Biochemist: The target is a GNAT family N-acetyltransferase: MTSRVNPSLSMRPMLPDDVPLLAEIFRASIEEICAEDYSDAQIEAWIESADDEAAFGKKLGEQLTLIATMDGAPVGFASLKGNENLDMLYVHPAAIGQGAASMLVDALERLAQSRGATKIKVDASDTAHDFFKKRGYAPQSRNTVTRGDEWLANTTMEKPLGDGKPGERETLQ

The starting minibinder is: GLSFEERYKKARKKMIRQVKQSLEEMPYLLEFLLMRGKRIADSLGGKEREEELKRFARNIKELFTAFAEAIIVIFKNFFEALK

In silico complex, binder last:
């Protein structure tokens, strides 16, 4: 059955022992996938945030961080900061096209909604922009962030999470 | 530095918050995996469905194992904060 959803794909919470592998996924994803949108210097500045693995792991441990696995092997991760900020989303290049990013985002959207969020937002890289647009995120503002001696552009995008009662009620349209 | 009483109060509050967050997350992740596993199994029959149900069982075990380990880490961090 080659047309079905990849049955080896699953998900679990992050554990401290995962941090070195998540840092590797972070670096590999940026190096391979972002090269057409960012310079080598921008990419190097971006991946440097994972050089301090203790700090990288502390940040992820303070957020709701989920790991996508294939047959038990981590292939991607995503994190929710607070109730409505999708802070990180990275999938290893070898696992692209298997639905890992969609699964992670779907799960974080549901968890955000369960925590009371009526919207979810992301500062999407130029590489990730179309992925979020296709999932119903709308651009809100263009940003520039500094990483070391480099600056990188991204776009704040937002998606409403339905059923945020109570709002004003419209009975007809 | 902080007194033992102050360290205890801070560590206790953090531990209880972290446990509550884990317990709030577990049902949603479990339901997500259950619904996904059912959708895949519904598209299959016979031997293929049996193999998917085995994979599904392993995925659920992995989820419970990860949550158990997360709780153990929270407890270890509480103990370390008291030292």

Structural biologist: All structures and shifts in binding here are predicted, not measured.

Biochemist: The first trial changes binder glutamate 25 to asparagine and glutamate 62 to lysine. Glu25 touches target Leu64 and pairs with Arg115, while Glu62 pairs with target Arg12. Does the modelled complex tighten or loosen?

Structural biologist: It loosens, and no reliable pose emerges. Removing both acids and putting a positive charge near Arg12 may be responsible, but the two effects can't be separated.

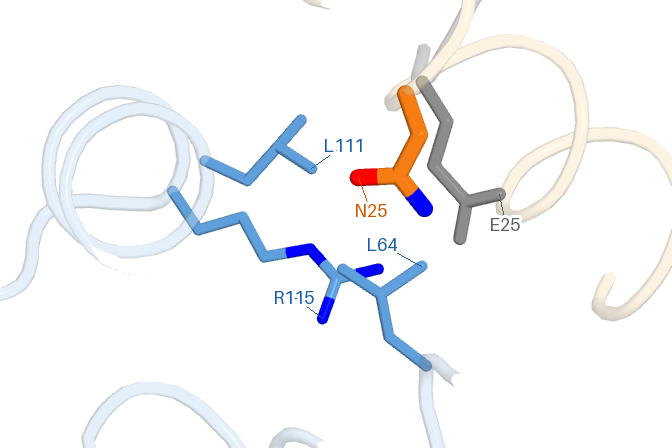
Glutamate 25 (gray) to asparagine (orange), overlaid on the earlier pose, with target Leu64, Leu111 and Arg115 (blue). In every panel, a dashed line is a polar contact in that particular model; the description keeps to bonds found in a majority of the models.

Biochemist: How does glutamate 25 to glutamine, with leucine 29 to threonine, affect affinity? Leu29, also on the binder's first helix, rests against target Pro13 and Leu66.

Structural biologist: It probably lowers it. The pose is uncertain, but losing a charge, a hydrophobic contact or both could explain that.

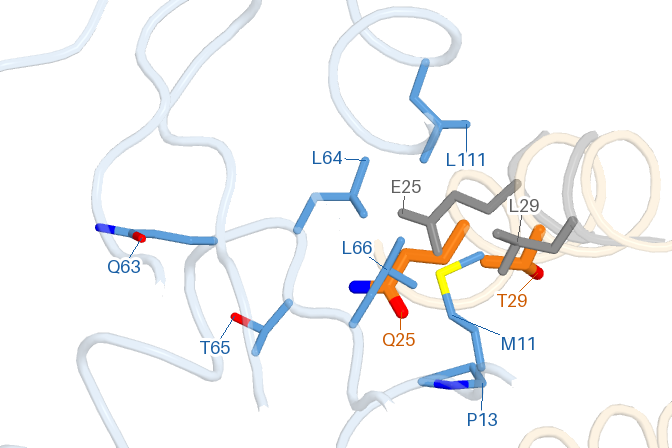
Glutamate 25 to glutamine and leucine 29 to threonine, with target Pro13, Leu64 and Leu66.

Biochemist: Would phenylalanine 32 to tryptophan improve the binder? Phe32 sits against target Met11, Met103, Asp106 and Arg110.

Structural biologist: Probably not; it looks worse. The binder has no clear placement, perhaps because the larger ring doesn't fit.

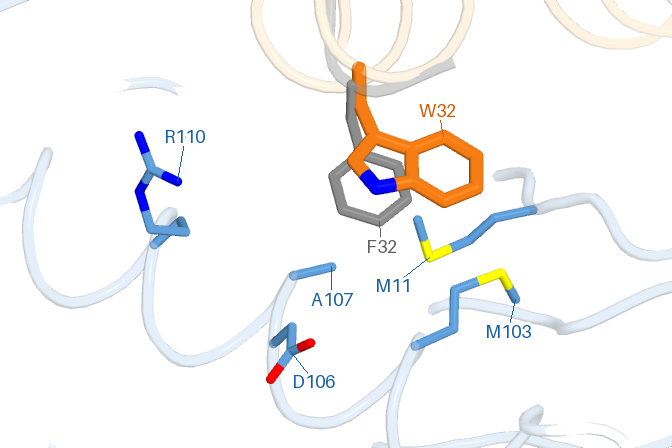
Phenylalanine 32 to tryptophan, with target Met11, Met103 and Arg110.

Biochemist: On the second helix, Asn59 touches target Ser10. With asparagine 59 to arginine, would the binder hold more firmly?

Structural biologist: No, less firmly, by prediction. Its contacts are unresolved, though a long, charged side chain may crowd this spot.

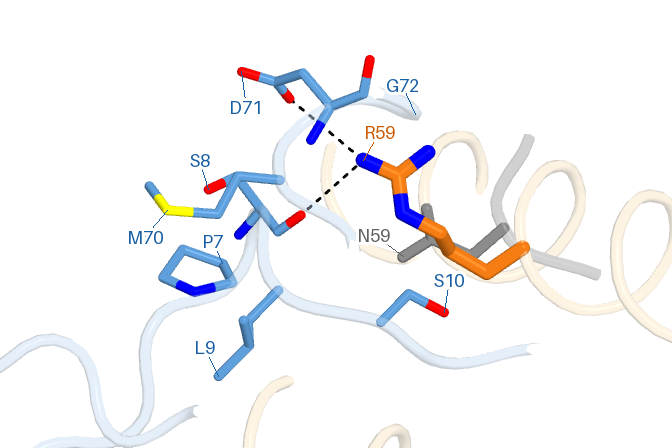
Asparagine 59 to arginine, with target Ser10 and Asp71.

Biochemist: Back at the ring beside target Met11, would phenylalanine 32 to leucine bind less well than the best design so far, still the start?

Structural biologist: No, about as well in the model, so Phe32 stays. Leucine touches target Met11 and Ala107, and binder Leu29 shifts from target Pro13 to Met11. A smaller hydrophobic group seems sufficient.

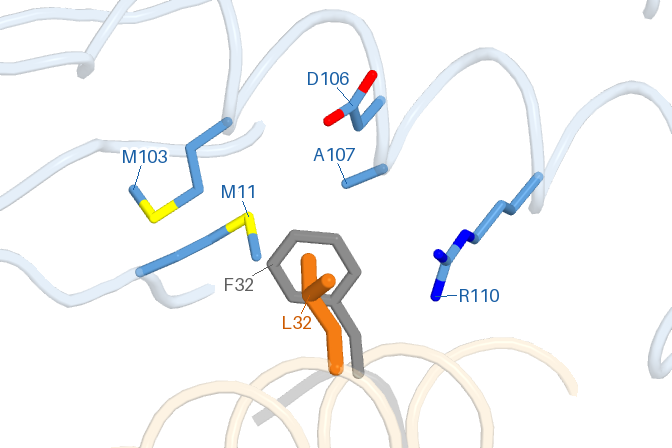
Phenylalanine 32 to leucine, with target Met11 and Ala107.

Biochemist: Which way does asparagine 59 to leucine, beside target Ser10, push binding?

Structural biologist: Downward, in the prediction, with no dependable pose. Since arginine also loses, this stretch of target may prefer a small, polar neighbour.

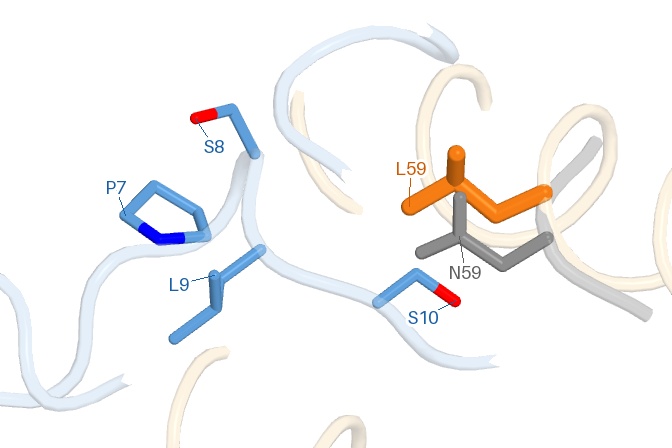
Asparagine 59 to leucine, with target Ser8 and Ser10.

Biochemist: Do serine 43 to alanine and glutamate 62 to phenylalanine tighten or loosen the complex? Ser43 has no lasting target contact; Glu62 pairs with target Arg12.

Structural biologist: They loosen the modelled complex and leave its geometry uncertain. A bulky ring may suit Arg12 poorly, though neither change is tested alone.

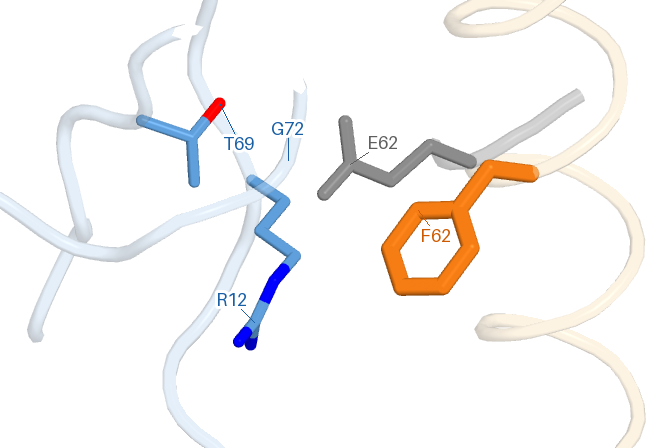
Glutamate 62 to phenylalanine, overlaid on the earlier pose, with target Arg12.

Biochemist: What does glutamate 25 to aspartate do to affinity? That shortens the acid contacting target Leu64 and Arg115.

Structural biologist: It probably raises it greatly, and this becomes the best design so far. Asp25 keeps the Arg115 salt bridge and trades Leu64 for target Leu111. Binder Gln21 gains Arg115, while binder Leu29 and Leu33 reach target Met11, with Leu29 leaving Pro13. The shorter acid may let the helix settle more snugly.

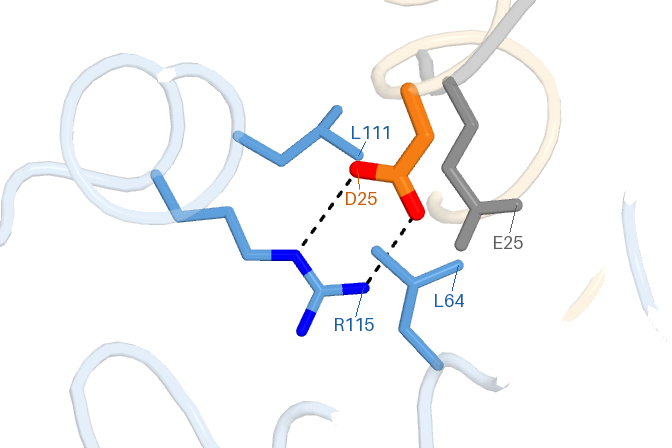
Glutamate 25 to aspartate, with target Leu64, Leu111 and Arg115.

Biochemist: With Asp25 carried forward, would asparagine 77 to aspartate help? Asn77, on the second helix, makes no consistent target contact.

Structural biologist: Probably not; binding looks unchanged, so Asn77 stays. Aspartate finds no steady partner either.

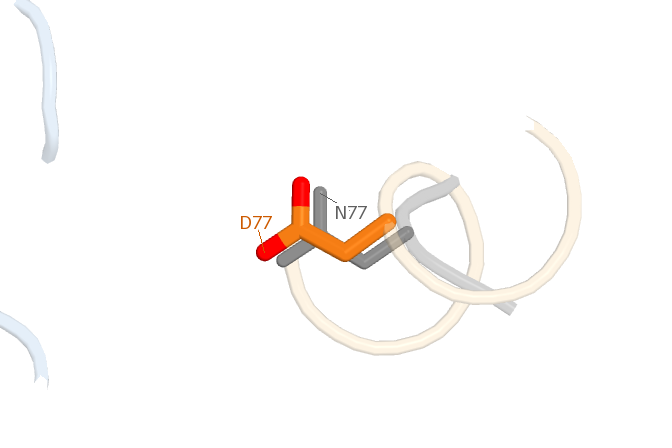
Asparagine 77 to aspartate, with no target residue near enough to draw.

Biochemist: Binder Arg36 hydrogen-bonds to the backbone of target Asn6 and Leu9, and lies against Leu9 and Met103. Would arginine 36 to asparagine give a firmer hold?

Structural biologist: No, a far weaker one is predicted, without a trustworthy pose. Asparagine is presumably too short to reach those backbone groups.

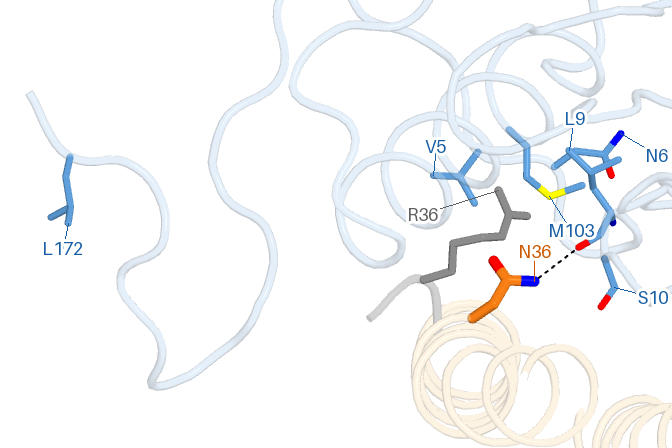
Arginine 36 to asparagine, with target Asn6, Leu9 and Met103.

Biochemist: Would leucine 33 to phenylalanine plus isoleucine 40 to valine bind less well? Leu33 touches target Met11, and Ile40 touches target Val5 and Pro7.

Structural biologist: Yes, far less well in the model. Phe33 keeps Met11, but Val40 loses Pro7. Binder Leu29, Arg55 and Phe67 also lose their links to target Met11, Asp71 and Pro13, respectively. Either change, or both, may unseat the two helices.

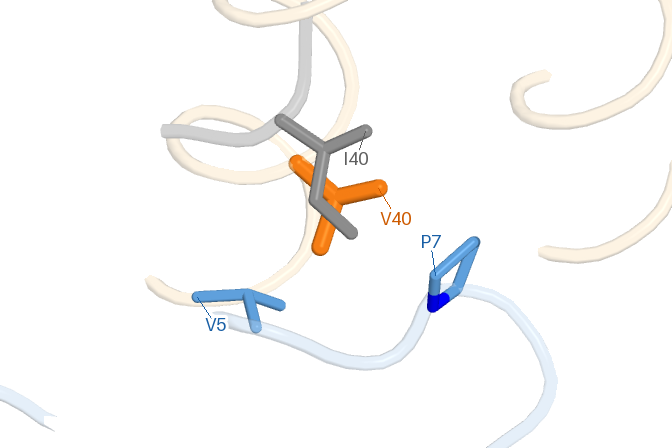
Isoleucine 40 to valine, with target Val5 and Pro7.

Biochemist: Binder Glu31 has no regular partner on the target. Where does glutamate 31 to aspartate push binding?

Structural biologist: Nowhere; predicted binding stays put, and Glu31 remains. Asp31 does form a salt bridge with target Arg110, so an added contact needn't bring a gain.

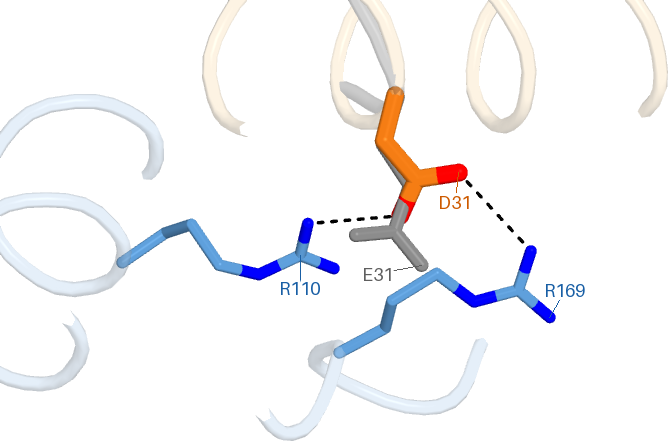
Glutamate 31 to aspartate, with target Arg110 and Arg169.

Biochemist: Ala66, on the second helix, nestles against target Arg12 and Pro13. Does alanine 66 to leucine tighten or loosen the complex?

Structural biologist: It loosens the computed complex greatly. No convincing pose remains, which suggests there is room only for a small side chain.

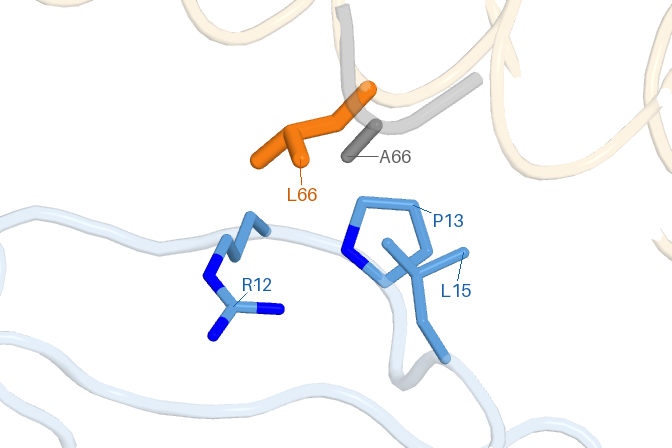
Alanine 66 to leucine, with target Arg12, Pro13 and Leu15.

Biochemist: On the same helix, Glu52 touches target Pro7. How does glutamate 52 to phenylalanine affect affinity?

Structural biologist: It probably raises it a great deal, so Phe52 joins Asp25 in the best design so far. The partner is still Pro7, but an aromatic face likely suits proline's ring better than a charged group does.

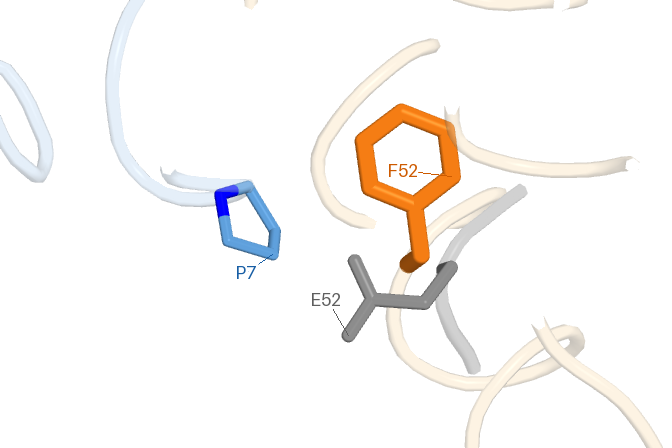
Glutamate 52 to phenylalanine, with target Pro7.

Biochemist: Would glutamate 62 to glutamine make the binder better? In this design, Glu62 only grazes target Gly72.

Structural biologist: Probably not; it looks about the same and isn't kept. Gln62 leans on target Arg12. The negative charge seems dispensable here, at least in this design.

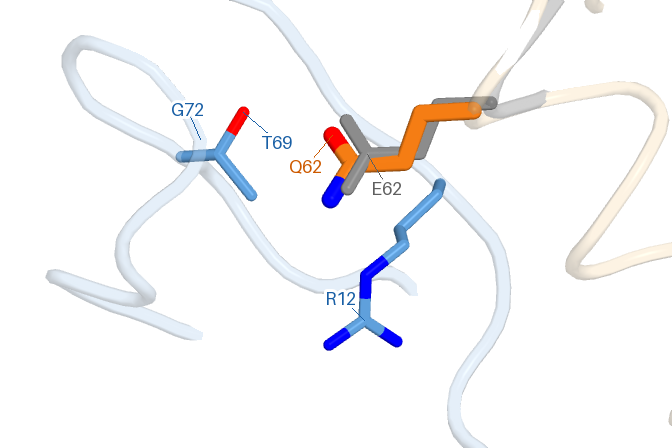
Glutamate 62 to glutamine, with target Arg12 and Gly72.

Biochemist: Asp25 touches target Leu111 and pairs with Arg115. With aspartate 25 to leucine, would the binder grip more firmly?

Structural biologist: No, less firmly, by prediction. Leu25 contacts target Leu64 and Leu111, but the salt bridge goes. Binder Tyr28 leaves target Ser114, gaining Leu111 contact and hydrogen bonds to the Ala107 and Leu111 backbone. Binder Gln21 and Leu29 lose target Arg115 and Met11, respectively. The new contacts apparently can't replace a short acid.

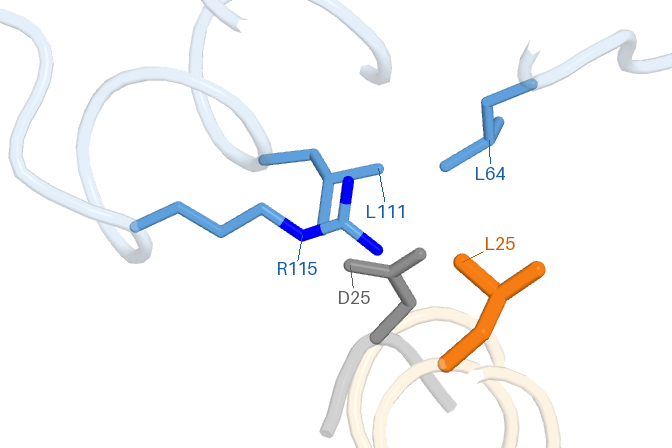
Aspartate 25 to leucine, with target Leu64, Leu111 and Arg115.

Biochemist: Would tyrosine 28 to valine with methionine 35 to glutamate bind less well than the best design so far? Tyr28 lies against target Arg110 and Ser114; Met35 just brushes target Gln173.

Structural biologist: No, it is predicted to bind better, and both are kept. Val28 touches target Arg110, Leu111 and Ser114, and Glu35 forms a salt bridge with Arg110, though binder Arg36 loses its packing against target Leu9. The gain could come from valine's compact fit, the charge pair or both.

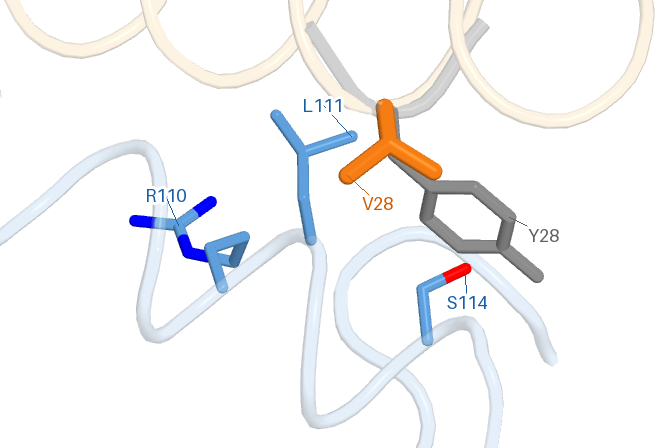
Tyrosine 28 to valine, with target Arg110, Leu111 and Ser114.

Biochemist: In which direction does glutamate 35 to aspartate, shortening that partner of target Arg110, push binding?

Structural biologist: Neither way in the model, so Glu35 stays. Asp35 keeps the salt bridge, perhaps because the flexible arginine accommodates either length.

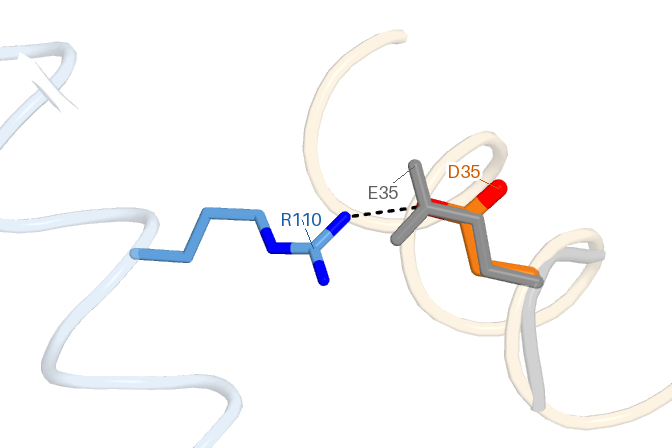
Glutamate 35 to aspartate, with target Arg110.

Biochemist: Which design is best overall?

Structural biologist: The one with Asp25, Val28, Glu35 and Phe52, which has a confidently modelled interface and is predicted to bind far better than the start: GLSFEERYKKARKKMIRQVKQSLEDMPVLLEFLLERGKRIADSLGGKEREEFLKRFARNIKELFTAFAEAIIVIFKNFFEALK

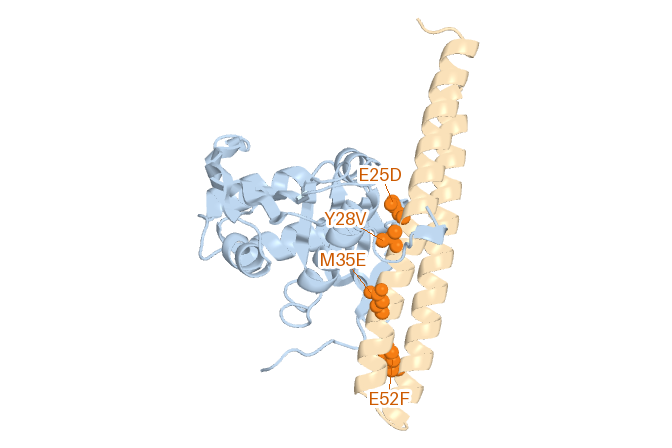
The final complex, with the target pale blue, the binder pale orange and side chains that differ from the start as orange spheres.

Biochemist: What does this target want from a binder?

Structural biologist: On the first helix, the predictions favor a short acid at 25 for target Arg115, hydrophobic residues at 29, 32 and 33 around target Met11, and arginine at 36 to reach the target's backbone. Val28 and Glu35, near target Arg110, are favored as a pair. On the second helix, they favor an aromatic ring at 52 against target Pro7, a small polar residue at 59 by Ser10, and alanine at 66 against Arg12 and Pro13.

They argue against tryptophan at 32, asparagine at 36, arginine or leucine at 59, leucine at 25 or 66, and Phe33 combined with Val40. Position 62 tolerates glutamine, while lysine and phenylalanine there appear only in losing pairs.